# Reading a nanobody interface swap by swap

The starting design is a 112-residue nanobody set against an AraC/XylS-type helix-turn-helix protein from Hyphomicrobiales.

Target sequence: MIEQASAGTSLQAARRLIEANVPEPDLGPEFLCQRLGMSRAKLYRLFEPIGGVGAYIQQRRLTRAYHALTDPAQAHLYVGIIATRCGFGSASVFSRAFRQAFGLSPTDLRATHHHPDADNTNHADDNAFTSMRRQLLGMGAGRG

Starting nanobody: EVQLVESGGGLVQAGGSLRLSCVASGITISNFGMAWYRQPPGNERDWVATINIYGTYYADSVKGRFTVSRDNAKNTLYLQMNSLEPEDTATYYCWDVWTQIWGQGTLVTVSS

Folding the sequences together gives this model.
């Protein structure tokens, strides 16, 4: 039948829906099941290869936050406002998740980005962070 | 430069075991997940297993025979493969869910 082609198409549809709704605090398994017309069991199985739907949603939220924190047009926004705009319900949850993902706090990233040489910055592995940043920002061709 | 490098592949008899390793350099293995995929000769790449901080996930064809694990101190992902069958013959790749970077692959051949 068409289920394997549908599964690939279904995953892409789910990923697009997540991306369009990152700011929504209600984004989650129930939201996705209702909009996509699928059961929770099917949704969970669909996301197993990429580590689960919850982890994927958090990855997309953190990527948007990274972009916002490094965007000069948003330099005036409090970190907590950026967290809320990316769908996080708590600044402390956001900061821990962000540090776990990127190796530095949201505040440190902003300071490093605006004054990388003048501030007392963490230079422990600039090459690794730069490479990860490019990949997370979706810059360029897929697998190189 | 960011790399994922697999090793541990080789020729093994059916029923045997192998342990694959994937060493990350230039990045820290992500908490959002690392995965193993395999590409049998002449076929599409198939998902095998995924591990993140929440747990492990396996394709039905390998459940109970394969175990994925990670050692964060060594920045290394592992795949323990037991009770190997000729159908497990493939090039095995590691993949980082967060960065979407692929390794170069390690060949596993299971002879009958």
């Amino acid at each position: 039948m068409i289920e394997q082609a549908s599964a690939g198409t279904s995953l892409q549809a789910a990923r697009r829906l997540i991306e369009a709704n990152v700011p929504e605090p209600d984004l989650g398994p129930e939201f996705l099941c209702q909009r996509l017309g699928m059961s929770r069991a099917k949704l969970y199985r669909l996301f197993e290869p990429i580590g689960g739907v919850g982890a994927y949603i958090q990855q997309r939220r953190l990527t948007r936050a990274y972009h916002a924190l490094t965007d000069p047009a948003q330099a005036h926004l409090y970190v907590g406002i950026i967290a809320t705009r990316c769908g996080f319900g708590s600044a402390s949850v956001f900061s821990r998740a962000f540090r776990q993902a990127f190796g530095l706090s949201p505040t440190d990233l902003r300071a490093t980005h605006h004054h990388p040489d003048a501030d007392n910055t963490n230079h422990a592995d600039d090459n690794a962070f730069t490479s990860m940043r490019r990949q997370l920002l979706g810059m360029g061709a897929g697998r190189g | 430069e960011v790399q994922l490098v697999e090793s541990g592949g080789g020729l093994v008899q059916a029923g045997g075991s192998l342990r694959l390793s994937c060493v990350a350099s230039g990045i820290t293995i992500s908490n959002f997940g690392m995965a193993w995929y395999r590409q049998p000769p002449g076929n599409e790449r198939d998902w095998v297993a995924t591990i993140n901080i929440y747990g492990t996930y396996y394709a039905d064809s390998v459940k109970g025979r394969f175990t994925v694990s990670r050692d964060n101190a060594k920045n290394t992902l592992y795949l323990q493969m037991n009770s190997l069958e000729p159908e497990d013959t493939a090039t095995y790749y590691c993949w980082d869910v967060w960065t979407q970077i692929w390794g170069q692959g390690t060949l596993v051949t299971v002879s009958s």

Residues are numbered sequentially along each chain, not by an antibody scheme. All structures and outcomes here are computed, not measured.

The nanobody's W47, T50, N52, Y57, W95 and V97 gather around target residues 48 to 52, mostly a loop. Its F32, Y54 and W98 rest against neighboring helices. Each mutant is built from, and compared with, the best design so far, called the template.

## 1. T28->F and Y58->E

In which direction do these swaps move predicted binding?

Result: Sharply downward, with no reliable pose. T28 in CDR1 has no stable contact, and Y58 in CDR2 grazes target E48. A glutamate there might repel E48, but the swaps cannot be judged separately.

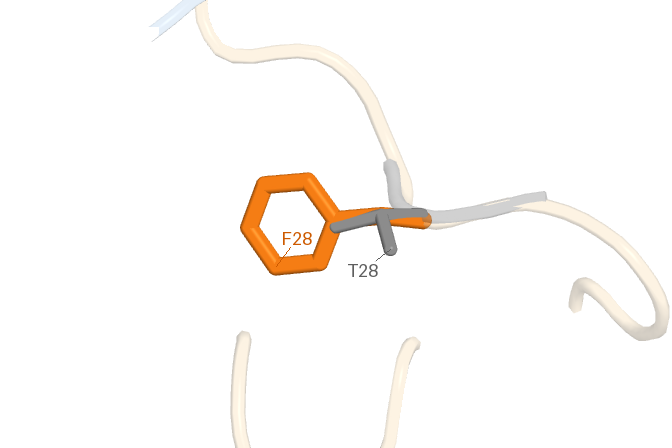
T28->F overlaid on the earlier pose, with the old side chain gray, the new one orange and no target residue (blue in these close-ups) near enough to draw. Throughout, dashed lines are the polar contacts of just the one model drawn; the text follows the consensus of the predictions, so the two can differ.

## 2. N31->I and Y58->M

What happens to binding in this mutant?

Result: It likely goes up. In CDR1, N31 only brushes target Q100, whereas I31 packs against it. M58 gives up the tyrosine's faint contact with target E48. The added packing may explain the gain, though neither swap is tested alone. Both enter the template.

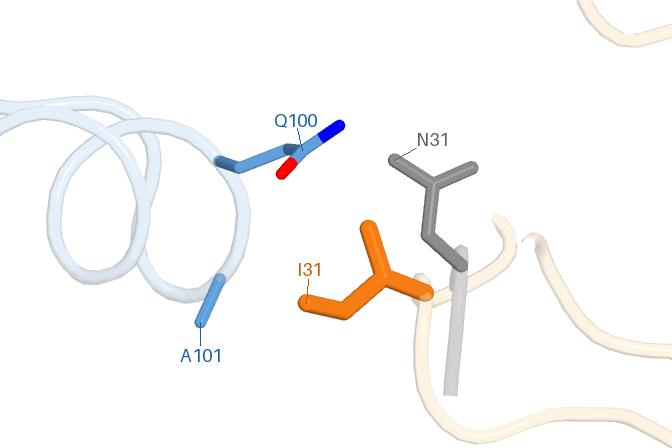
N31->I beside target Q100 and A101.

## 3. I31->V and T99->P

True or false: this mutant is predicted to bind less tightly than the template.

Result: True, by a wide margin, and its pose is uncertain. Valine shortens the side chain lying on target Q100. Proline replaces a CDR3 threonine that rests on target Q135, and it constrains the backbone. Either could be responsible.

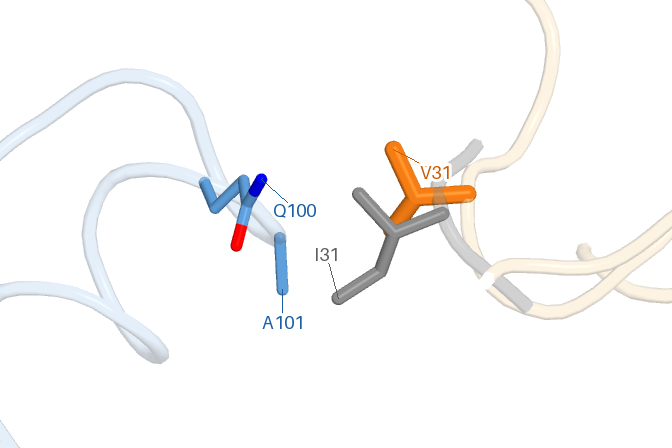
I31->V overlaid on the earlier pose, near target Q100 and A101.

## 4. I27->V

Does this CDR1 swap help or hurt predicted binding?

Result: Neither. I27 only skims target A128 and Q135, and valine makes no lasting contact, so there seems little to lose. The template keeps isoleucine.

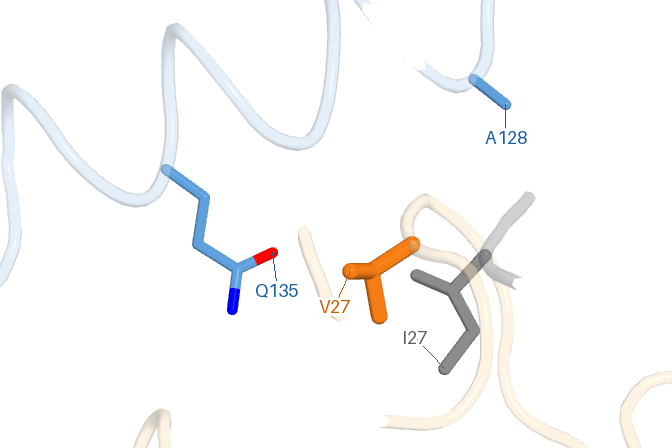
I27->V with target A128 and Q135.

## 5. A35->P

Which way does modelled binding shift with proline here?

Result: Steeply downward, leaving no dependable pose. A35, at the end of CDR1, has only a marginal contact with target P49. Proline lacks a backbone NH and may disturb the strand that supports the binding face.

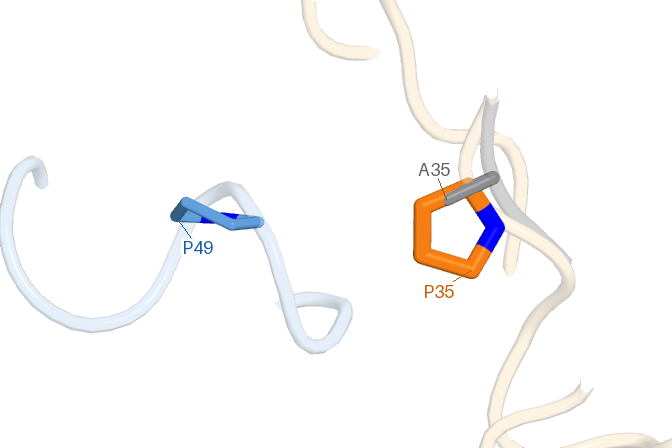
A35->P overlaid on the earlier pose, near target P49.

## 6. Y57->R

What becomes of binding after this CDR2 swap?

Result: It likely falls a long way, and the mutant cannot be placed with confidence. Y57 lies against target E48 and G51 and hydrogen bonds to the G51 backbone. Arginine could in principle pair with E48, but a flexible, charged chain seems a poor substitute for a flat ring.

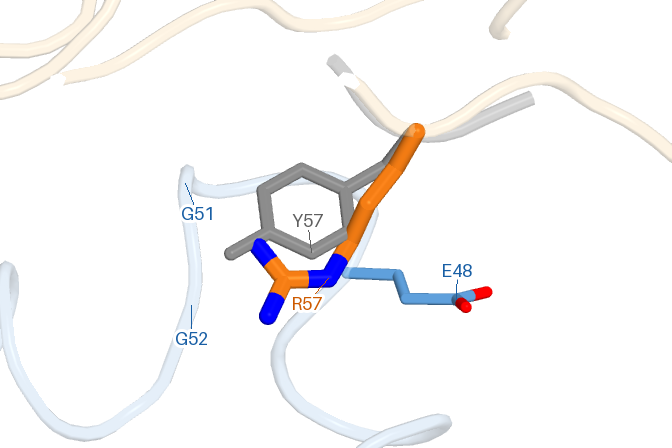
Y57->R with target E48, G51 and G52.

## 7. W98->H

True or false: this CDR3 swap loosens predicted binding.

Result: True. W98 spans target Q59, F102, L136 and M139, while histidine just reaches L136. The pose shifts, bringing binder I53 onto target Q100 and Y57 onto target G52, but costing I31 and F32 some packing. The smaller, more polar ring probably cannot fill this largely hydrophobic site.

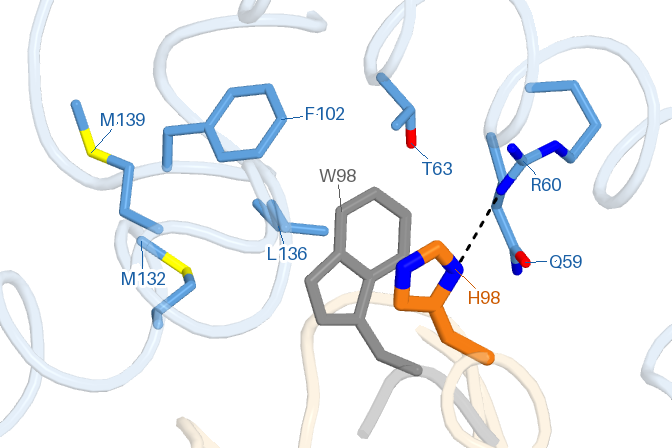
W98->H among target Q59, F102, L136 and M139.

## 8. N52->T

Is this CDR2 swap expected to help or hurt?

Result: It hurts badly, and no trustworthy pose emerges. N52 hydrogen bonds to the backbone of target G51. Threonine is also polar, but its shorter, branched side chain may not reach that partner.

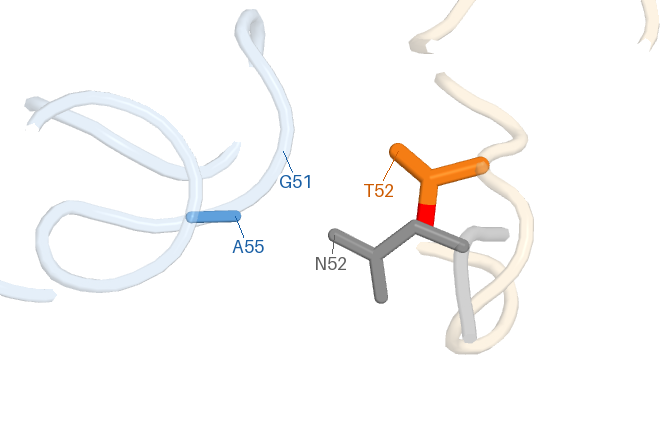
N52->T near target G51 and A55.

## 9. Q100->E

In which direction does this swap in the nanobody's CDR3 move predicted binding?

Result: Upward. The glutamine merely brushes target R143, while glutamate forms a salt bridge with target R15. That charge pairing plausibly outweighs the lost contact between binder F32 and target A101. E100 joins the template.

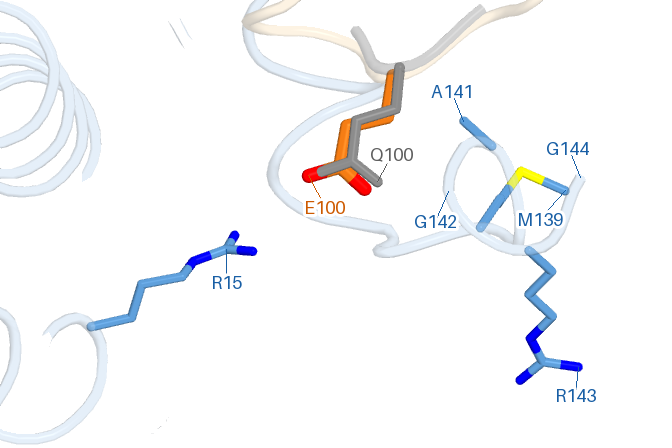
Binder Q100->E with target R15 and R143.

## 10. I27->V and I29->L

What happens to binding with these two CDR1 swaps?

Result: It likely stays put. Neither position holds a steady target contact before or after, which may be why such mild changes are tolerated. Binder F32 regains target A101 without clear benefit, and the template is unchanged.

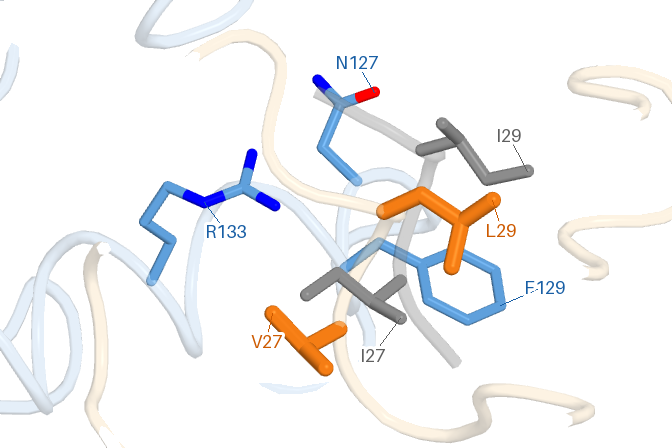
I27->V and I29->L with target N127, F129 and R133.

## 11. T99->L

True or false: this CDR3 swap weakens modelled binding.

Result: False; it strengthens it. By now T99 hardly reaches target Q135, whereas leucine settles against target R133, L136 and L137. The pose shifts, and binder W98 also gains R133. A nonpolar side chain appears to suit the two leucines and the arginine's hydrocarbon stem. L99 is carried forward.

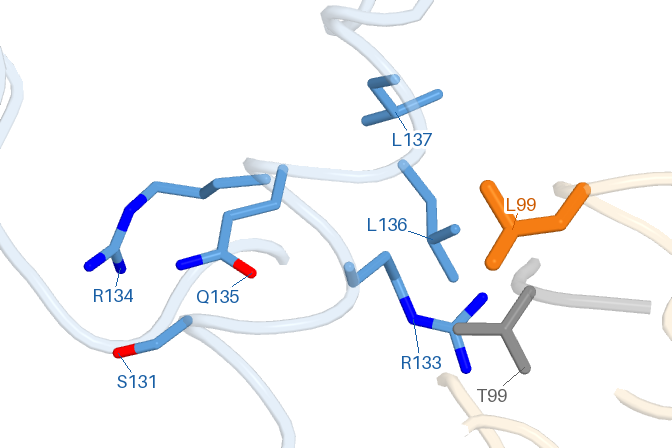
T99->L with target R133, Q135, L136 and L137.

## 12. L99->F

Does a ring at this position help or hurt in the prediction?

Result: It hurts. Phenylalanine keeps target L136 but trades R133 and L137 for M132, Q135 and M139. As the pose moves, binder W98 also exchanges R133 for L136. Both side chains are hydrophobic, so leucine's advantage probably lies in its shape.

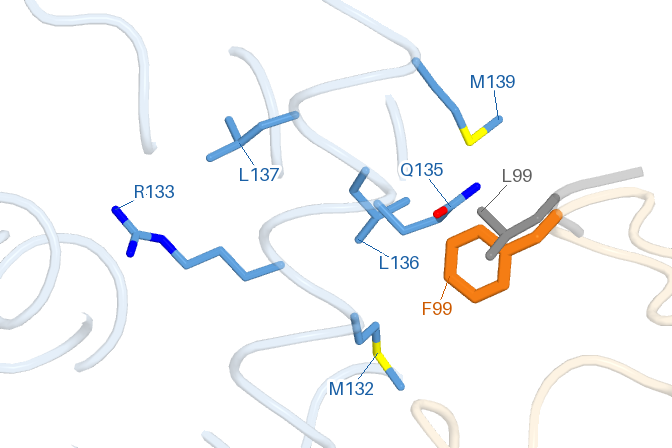
L99->F among target M132, R133, Q135, L136, L137 and M139.

## 13. F32->T

Which way does this CDR1 swap take computed binding?

Result: Downward. F32 covers target A55, Q58, Q59 and L62, while threonine only grazes M132. In the shifted pose, binder W98 picks up target L62 and L99 picks up Q135, but both lose R133. The ring seems to hold its neighbors in position as well as covering the helix.

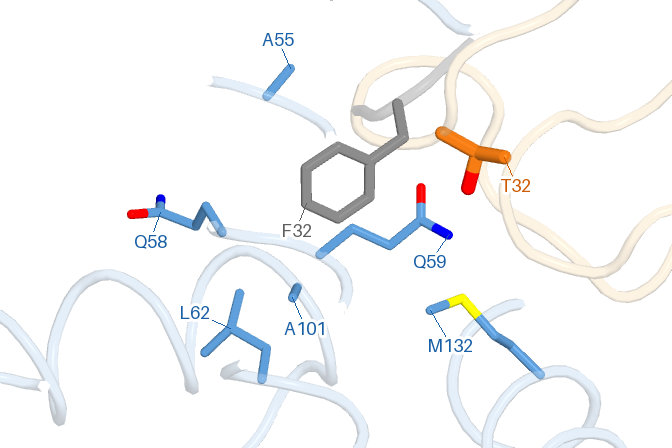
F32->T with target A55, Q58, Q59, L62 and M132.

## 14. Y57->F

What happens to binding without this tyrosine's hydroxyl?

Result: It likely stays about level. The hydrogen bond to target G51 disappears, but the ring still lies on E48 and G51 and adds G52. Together with the arginine mutant, this suggests that the ring matters more than the bond. The template retains tyrosine.

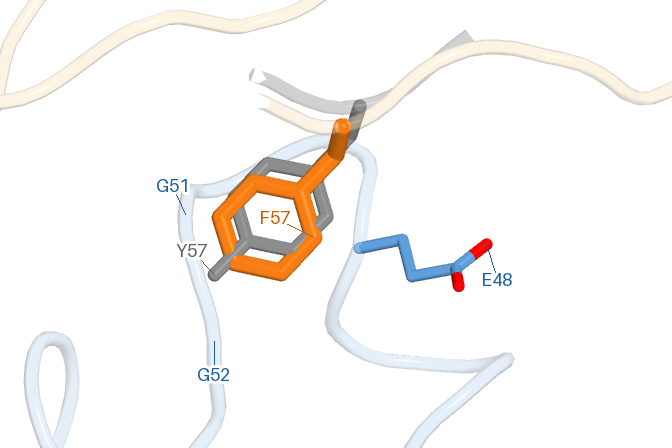
Y57->F against target E48, G51 and G52.

## 15. Y54->F

True or false: this CDR2 mutant is expected to bind less tightly than the template.

Result: False; binding is roughly equal. Both rings rest on target A55, so the hydroxyl appears dispensable. Y54 stays in the template.

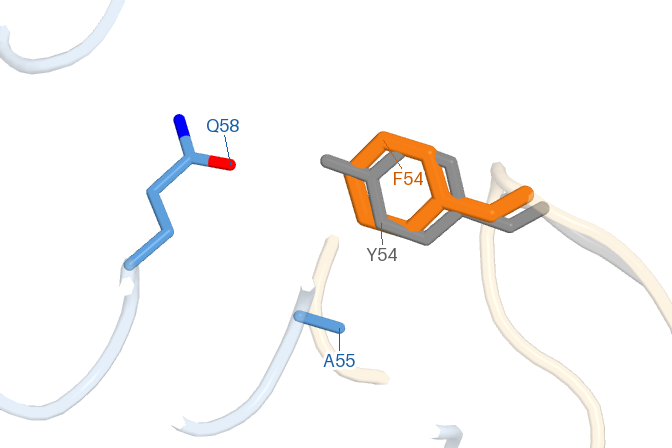
Y54->F near target A55 and Q58.

## 16. Y54->L

Does leucine here help or hurt predicted binding?

Result: It hurts severely, leaving no convincing pose. The lone contact with target A55 does not explain so large a drop. Since phenylalanine is tolerated, the position probably needs a broad, flat ring.

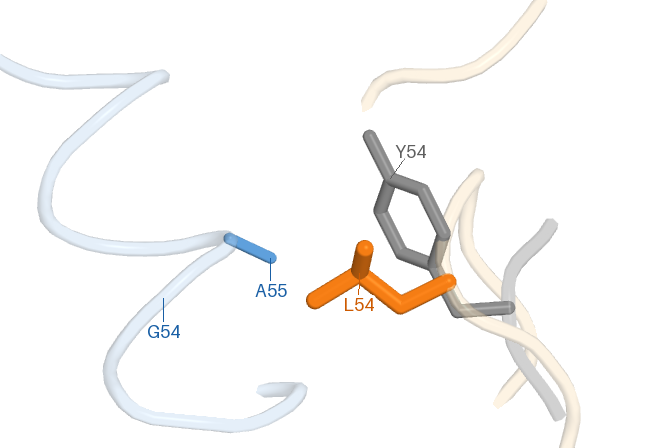
Y54->L near target G54 and A55.

## What this target wants

The best design is the mutant from trial 11, carrying N31->I, Y58->M, T99->L and Q100->E. It is predicted to bind far better than the start, with a confidently modelled interface.

Final nanobody: EVQLVESGGGLVQAGGSLRLSCVASGITISIFGMAWYRQPPGNERDWVATINIYGTYMADSVKGRFTVSRDNAKNTLYLQMNSLEPEDTATYYCWDVWLEIWGQGTLVTVSS

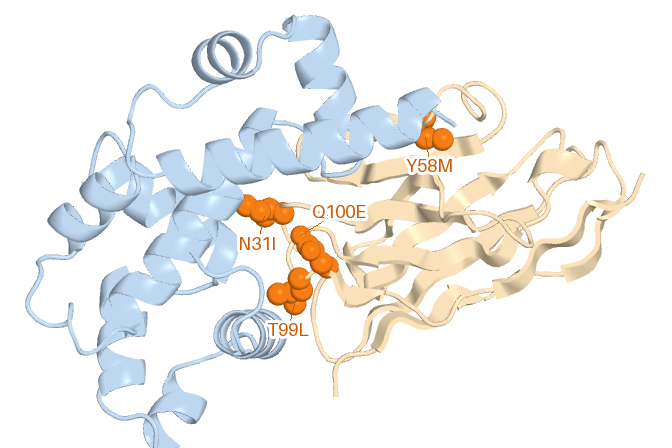
The final complex, with the target pale blue, the nanobody pale orange and the side chains that differ from the start as orange spheres.

Around the target's 48 to 52 stretch and nearby A55, the predictions favor aromatic rings at binder positions 54 and 57, either tyrosine or phenylalanine, and N52 for its hydrogen bond to the G51 backbone. Binder W47, T50, W95 and V97 also contact this stretch but are untested.

On the helices, they favor large rings at binder F32, over target A55 to L62, and at W98, which in the final model reaches target Q59, A101, F102, R133 and L137 and hydrogen bonds to T63. Binder position 99 does best with leucine against target R133, L136 and L137, and position 100 with glutamate facing target R15. Binder D96 ends up in a second salt bridge, with target R133. I31 packs on target Q100 and A101, though its benefit is seen only together with M58.

The predictions argue against shrinking binder F32 or W98, removing the ring at 54 or 57, and placing threonine at 52, phenylalanine at 99 or proline at 35. Glutamate at 58 and proline at 99 are suspect, but each is tried only alongside another swap.